# A nanobody against ribosomal protein uS19

The nanobody covers a patch of small ribosomal subunit protein uS19 where helices, loops and a short stretch of strand meet. Exposed hydrophobic side chains lie alongside polar and charged ones.

Target: MARSLKKGPFVDGHLMTKIEKLNETDKKQVVKTWSRRSTIFPQFIGHTIAVYDGRKHVPVFISEDMVGHKLGEFAPTRTYKGHASDDKKTRR

Starting binder: QLQLVESGGGLVQAGGSLRLSCTASGSVYLMGWFRQGPGKEREFVAVIRTNSGRIYYVDSVKGRFTISRDNAKNTLYLQMNSLKSEDTAVYYCAARRSRSGTRFYWGKGTRVTVSS

The predicted pose of the binder on its target:
């Protein structure tokens, strides 16, 4: 097990500020971020965060069991492999 | 609304132990401890989802701190062992009342000072 530095977990300040403002007004809206390395803090629970995967922002709904993980874990980078097709998108 | 009252902070030597308590005035869906050290941003320490009992710790305290809850007393505890000077902070109890809302409620904080 790798030893952590004594500093607390990383979170992008702009992301946290946006989330905390939404919490103060008891609102939900999708929040875009490029910060794949941000740690999921408890303030994030119940929000949808659109996390950049290298191509587009992928919406990720945050549940409590995600706390302590990094946002990028839930928006993996991937390469199209050319066998199973997902060319047709289902709009929601 | 919801009131959170922390207690148990104080001065302790490195290597020592301290137990924090937080009593909530009503039902909560999520409770936890946060801390803010000198010149640092506030960080979470440990949280518990009250109905499932699932617990999440920040890596820096794993194996040293234990969160627990007495449902009958509506009280959250943080047992802090093997304290280090880096653990010096104001510790805040925080809670969410419901799954559907996003609002967090915060206590006033209790100060923990770890002397070397």
């Amino acid at each position: 097990m790798a030893r952590s530095l004594k500093k607390g977990p990383f979170v992008d300040g702009h992301l946290m500020t946006k989330i905390e403002k939404l919490n103060e007004t008891d609102k939900k809206q999708v929040v875009k971020t490029w910060s794949r390395r941000s740690t999921i803090f408890p303030q994030f629970i119940g929000h949808t965060i659109a996390v950049y995967d290298g191509r587009k922002h992928v919406p990720v709904f945050i549940s409590e069991d995600m706390v302590g993980h990094k946002l990028g874990e839930f928006a993996p980078t991937r390469t199209y492999k050319g066998h199973a097709s997902d060319d047709k998108k289902t709009r929601r | 609304q919801l009131q959170l009252v922390e207690s148990g902070g104080g001065l302790v030597q490195a290597g020592g132990s301290l137990r924090l308590s937080c009593t909530a005035s009503g039902s909560v869906y999520l409770m936890g401890w946060f801390r803010q050290g000198p010149g640092k941003e506030r960080e979470f320490v440990a949280v518990i989802r009250t109905n499932s009992g699932r617990i999440y710790y920040v890596d820096s305290v794993k194996g040293r701190f234990t969160i627990s809850r007495d449902n009958a007393k509506n009280t959250l505890y943080l047992q802090m062992n093997s304290l280090k000077s880096e653990d010096t902070a104001v510790y805040y109890c925080a809670a969410r009342r419901s799954r559907s809302g996003t609002r967090f409620y915060w206590g006033k904080g209790t100060r923990v000072t770890v002397s070397s």

One stretch of this surface runs from target Leu22 to Lys28, another from Phe41 to His47, and a third includes the acidic pair Glu64 and Asp65. Numbering is sequential along each chain, with no antibody scheme. All structures and binding effects are computed, not measured. Each design modifies the best so far, called the parent.

## Around target Ile45 and Asp26

There is reason to expect that p.Arg96Val makes binding much weaker. Binder Arg96 hydrogen-bonds to the backbone of target Ile45, whereas the variant has no reliable placement. Valine may be too short to reach this surface.

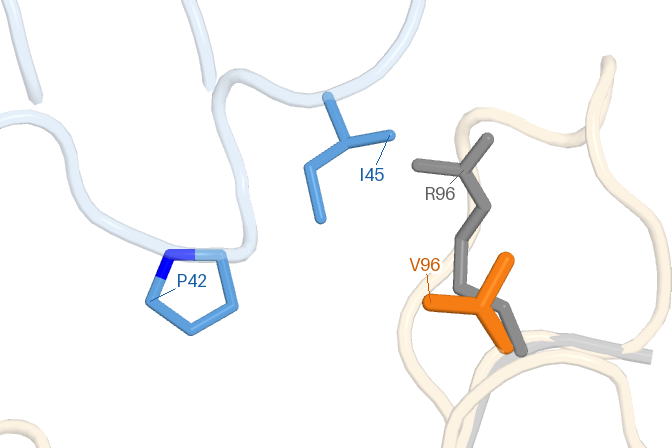
Substitution p.Arg96Val laid onto the parent's pose, with the old side chain gray, the new one orange, and target Pro42 and Ile45 blue. Only one of the repeated predictions is pictured each time, with dashes for its possible hydrogen bonds; a bond that most other predictions lack is treated as absent in the text.

With p.Leu30Ala and p.Gly101Tyr installed, the nanobody is predicted to prove a far inferior binder. In the parent, Leu30 rests against target Ile45 and Gly101 grazes target Asp26. The variant's pose is uncertain, and either lost packing or added bulk could be responsible.

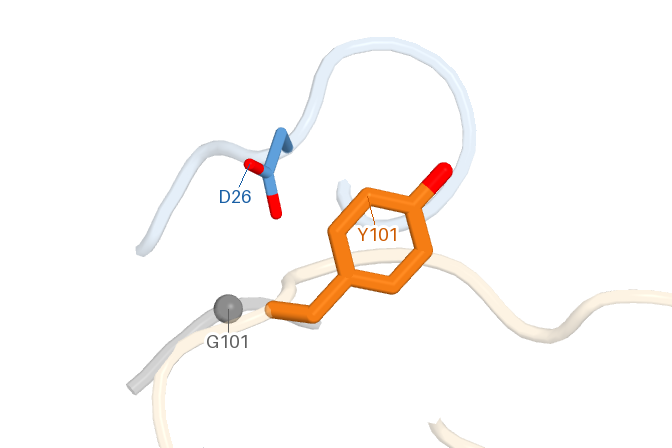
Substitution p.Gly101Tyr laid onto the parent's pose beside target Asp26.

The next design carries p.Tyr29His, p.Leu30Gln and p.Arg103Lys; predicted affinity is greatly decreased. Besides Leu30's packing, these put at risk hydrogen bonds from binder Tyr29 to target Glu64 and from binder Arg103 to the backbone of target Glu24. No dependable pose emerges, and the three effects cannot be separated.

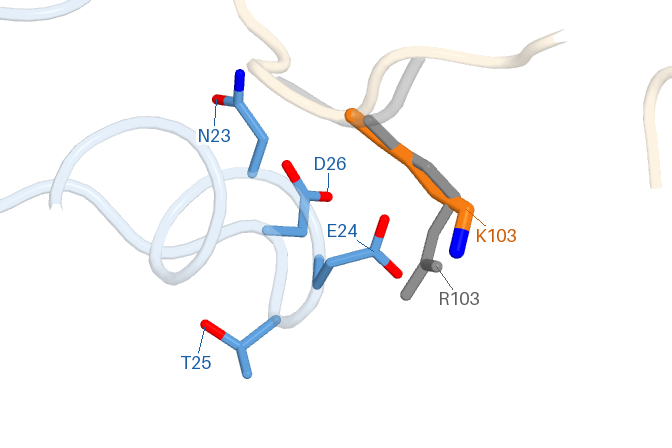
Substitution p.Arg103Lys beside target Asn23 through Asp26.

For the p.Thr102Val and p.Arg103Glu variant, computed affinity falls steeply. Binder Thr102 hydrogen-bonds to target Asn23 and Asp26, and Arg103 to target Glu24 and Asp26. The new contacts are unresolved, but glutamate may be repelled by these two acids. The starting binder remains the parent.

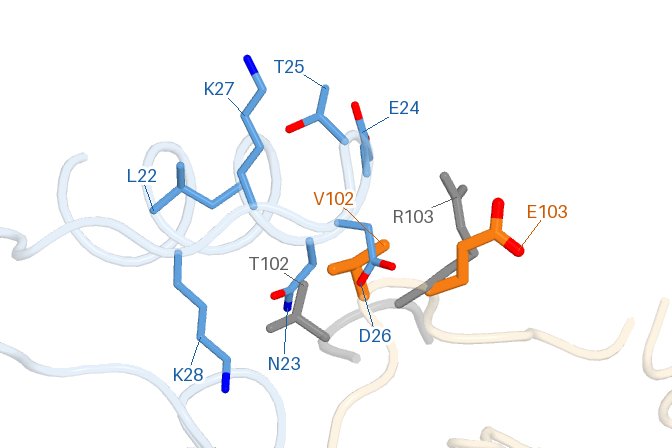
Substitutions p.Thr102Val and p.Arg103Glu laid onto the parent's pose along target Leu22 through Lys28.

## From target Lys28 to Pro42

There is reason to expect that p.Gly101Arg with p.Phe104Trp makes binding stronger. Where glycine hardly reaches, Arg101 lies against target Asp26 and forms a salt bridge. Trp104 keeps phenylalanine's contacts with target Pro42 and Gln43, and its larger ring also reaches Asn23. Elsewhere, binder Arg54 gains a salt bridge to target Asp65. Either substitution may supply the benefit, and both are carried forward.

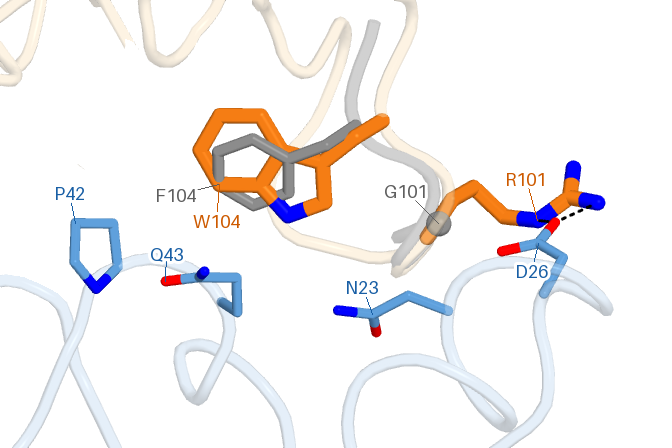
Substitutions p.Phe104Trp and p.Gly101Arg with target Asn23, Asp26, Pro42 and Gln43.

With p.Ser100Asp installed, the nanobody is expected to bind far less well. Ser100 hydrogen-bonds through its backbone to target Lys28, and the variant cannot be placed with confidence. Aspartate could make the same bond, so this contact does not explain the loss.

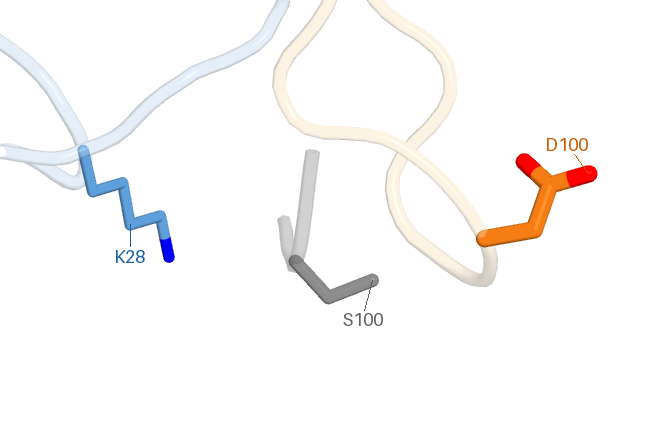
Substitution p.Ser100Asp laid onto the parent's pose near target Lys28.

Another design combines p.Arg99Glu, p.Arg101Gly and p.Trp104Tyr; modelled affinity is sharply decreased. It puts an acid where binder Arg99 brushes target Glu64, removes the side chain paired with target Asp26, and shrinks the ring against target Asn23, Pro42 and Gln43. Any of these could contribute, and the bound arrangement is unclear.

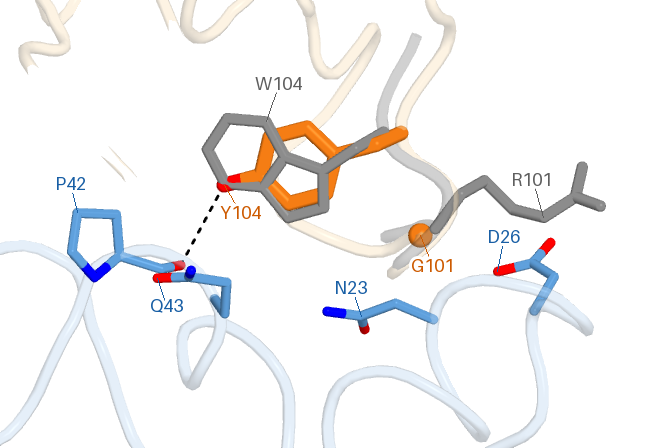
Substitutions p.Trp104Tyr and p.Arg101Gly with target Asn23, Asp26, Pro42 and Gln43.

## Target Glu64, Asp65 and the Pro42 patch

For the p.Arg49His variant, predicted affinity stays about level. Arginine in this parent and histidine in the variant both lie against target Glu64, suggesting that either provides adequate packing. The parent keeps Arg49.

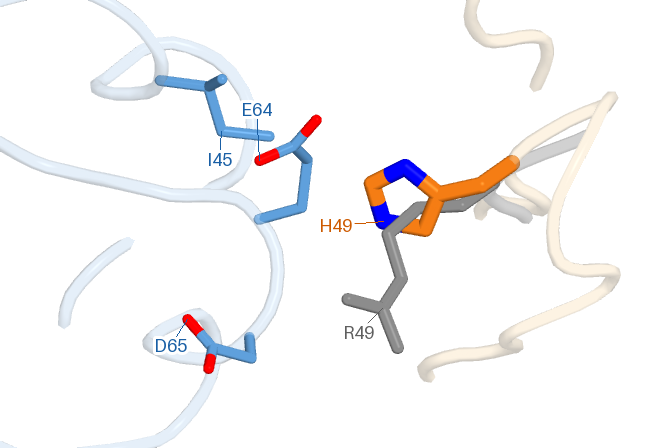
Substitution p.Arg49His near target Ile45, Glu64 and Asp65.

There is reason to expect that p.Trp104Ser makes binding much weaker. The indole spans target Asn23, Pro42 and Gln43, a surface that a small hydroxyl side chain cannot cover. The variant finds no convincing pose, and this single substitution suggests that the ring is an anchor.

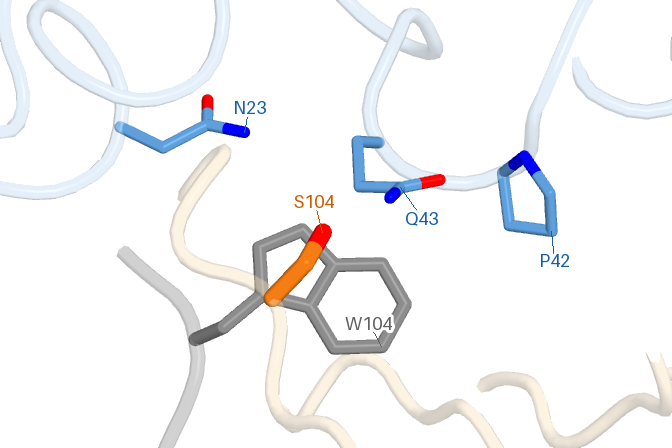
Substitution p.Trp104Ser facing target Asn23, Pro42 and Gln43.

With p.Arg54Lys, p.Ile55Thr and p.Ser100Glu installed, the nanobody is predicted to prove a superior binder. Lys54 preserves the salt bridge to target Asp65, and neither residue at binder position 55 makes a steady contact. Glu100 only skims target Lys28, without serine's backbone hydrogen bond, and binder Arg96 loses packing against target Ile45. These contacts do not account for the gain, but all three substitutions enter the parent.

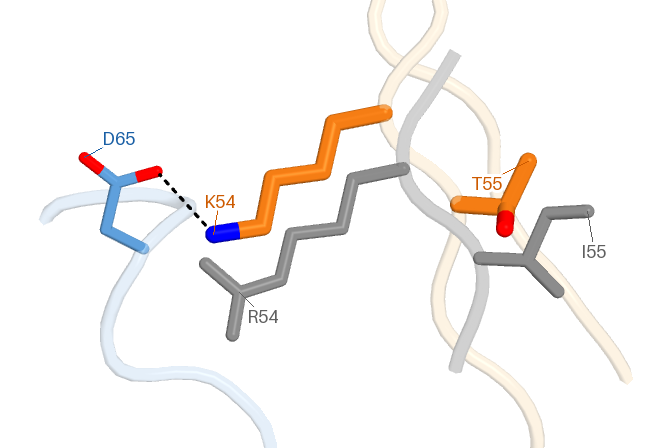
Substitutions p.Arg54Lys and p.Ile55Thr with target Asp65.

The next design carries p.Arg99Glu alone; computed affinity is greatly decreased. In the current parent, Arg99 forms a salt bridge with target Glu64. Reversing the charge probably turns attraction into repulsion, although the variant's geometry is too uncertain to show it.

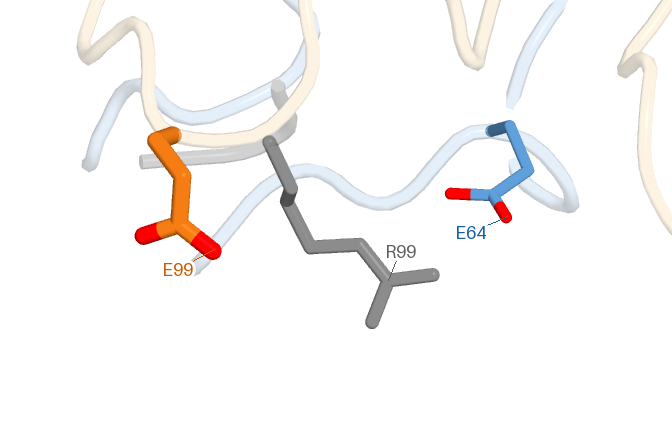
Substitution p.Arg99Glu laid onto the parent's pose opposite target Glu64.

## Around target Asn23 and His47

For the p.Thr102Val variant, predicted affinity rises. Valine replaces a hydroxyl with a methyl, giving up a hydrogen bond to the backbone of target Lys27. It retains the main-chain bond to target Asp26 and the packing against Asn23, Lys28 and His47, and adds packing against Asp26 and Gly46. Binder Val58 loses contact with target Pro9, but the fuller nonpolar fit appears to outweigh these losses. Val102 joins the parent, and suspicion for the earlier paired loss shifts toward p.Arg103Glu.

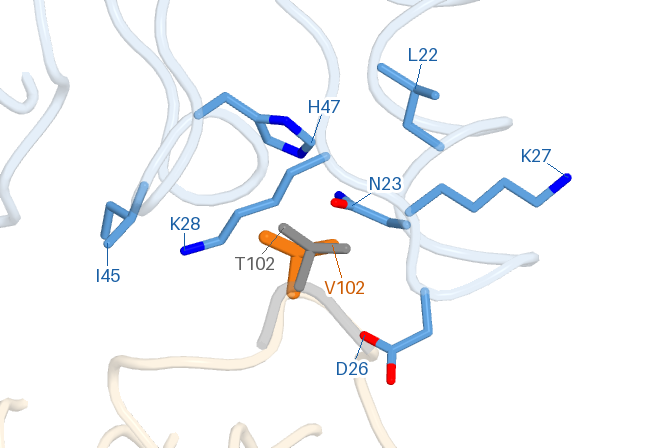
Substitution p.Thr102Val among target Asn23, Asp26, Lys27, Lys28 and His47.

There is reason to expect that p.Arg99Gln, p.Glu100Thr and p.Val102Thr together make binding weaker. Neutral Gln99 trades the salt bridge to target Glu64 for glancing contacts, while Thr100 keeps the backbone bond that Glu100 now makes to target Lys28. Thr102 adds a hydrogen bond to target Asp26 but loses packing against Asn23. Binder Arg96 regains packing with target Ile45, yet binder Lys54 loses its salt bridge and Arg101 its packing. The cost may be spread across several sites.

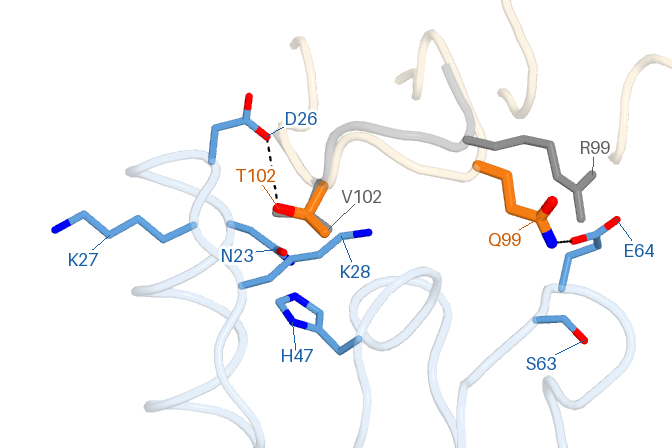
Substitutions p.Val102Thr and p.Arg99Gln with target Asn23, Asp26, His47 and Glu64.

With p.Tyr29Phe, p.Glu100Asp and p.Arg103Gly installed, the nanobody is expected to prove far inferior. Phe29 lacks the hydroxyl that bonds to target Glu64. Gly103 keeps its backbone bond to target Asp26 but forfeits arginine's packing there and its bond to the Glu24 backbone. Asp100 still bonds to target Lys28, while binder Val102 loses packing against target Asn23. The missing side-chain contacts plausibly matter, though no substitution is isolated.

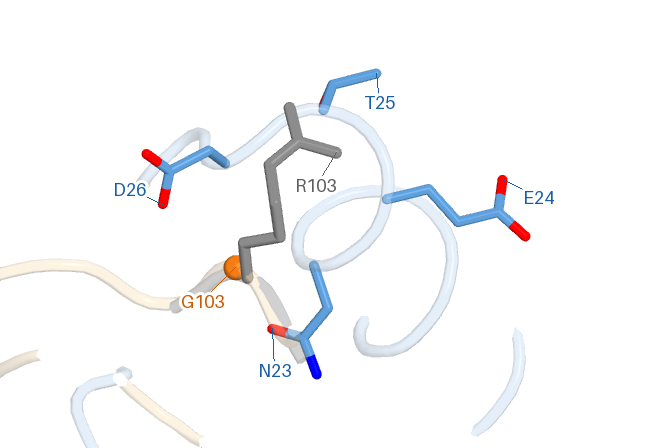
Substitution p.Arg103Gly beside target Asn23 through Asp26.

A further design carries p.Arg49His, p.Arg99Asn and p.Val102Gln; modelled affinity is sharply decreased. Both arginines form salt bridges to target Glu64 in the parent, and glutamine may be too long and polar for valine's niche. Without a trustworthy pose, either explanation remains open.

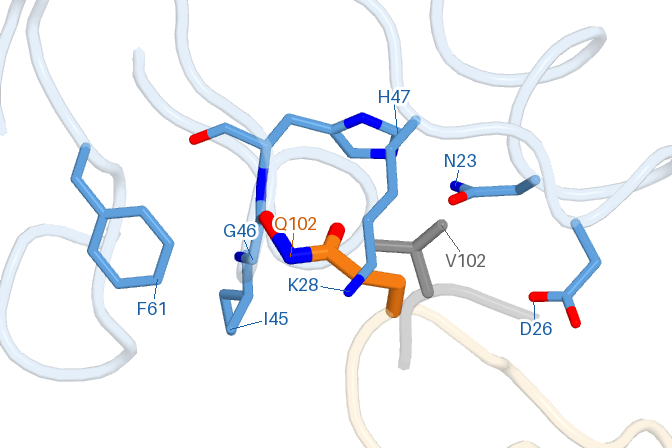
Substitution p.Val102Gln among target Asn23, Asp26, Lys28, Gly46 and His47.

## The binder face near target Glu64

For the p.Thr50Val variant, computed affinity stays roughly level. Neither residue touches the target consistently, which may be why losing the hydroxyl matters little. The parent keeps Thr50.

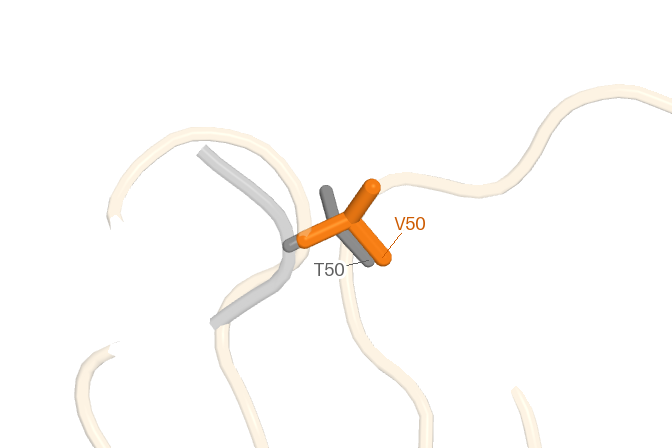
Substitution p.Thr50Val, with no target residue close enough to draw.

There is reason to expect that p.Arg49Lys with p.Arg96Lys makes binding neither appreciably stronger nor weaker. Lys49 retains both packing and the salt bridge with target Glu64. Lys96 rests against target Ile45 instead of bonding to its backbone, suggesting that reach or charge matters more than that particular bond. Neither substitution is carried forward.

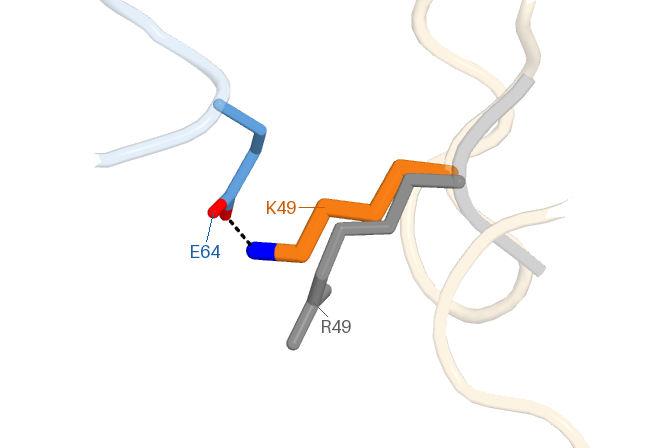
Substitution p.Arg49Lys opposite target Glu64.

## The interface as a whole

The best design carries p.Arg54Lys, p.Ile55Thr, p.Ser100Glu, p.Gly101Arg, p.Thr102Val and p.Phe104Trp. It is predicted to bind far better than the starting nanobody, with moderate confidence in the modelled interface.

Final binder: QLQLVESGGGLVQAGGSLRLSCTASGSVYLMGWFRQGPGKEREFVAVIRTNSGKTYYVDSVKGRFTISRDNAKNTLYLQMNSLKSEDTAVYYCAARRSRERVRWYWGKGTRVTVSS

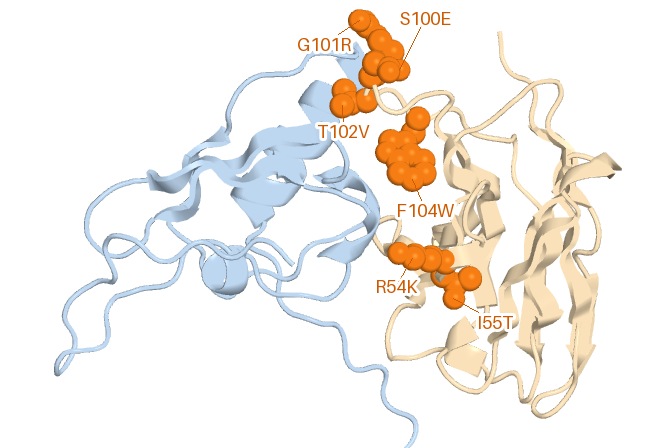
The final complex, with the target pale blue, the binder pale orange, and side chains that differ from the start as orange spheres.

The predictions favor an interface carried by binder positions 99 to 104. They prefer a large aromatic ring at 104, against target Asn23, Pro42 and Gln43, and a compact nonpolar valine at 102. Around these they favor basic side chains facing acids: Arg99 at target Glu64, and Arg101 and Arg103 near target Asp26, although the last two are tested only in combinations.

Binder Tyr29 and Lys54 add polar contacts to target Glu64 and Asp65, respectively. Binder position 96 appears to suit a long basic residue, while 49 accepts arginine, lysine or histidine. The predictions most clearly disfavor valine at 96, glutamate at 99, serine at 104 and aspartate at 100, even though the longer glutamate is accommodated at 100.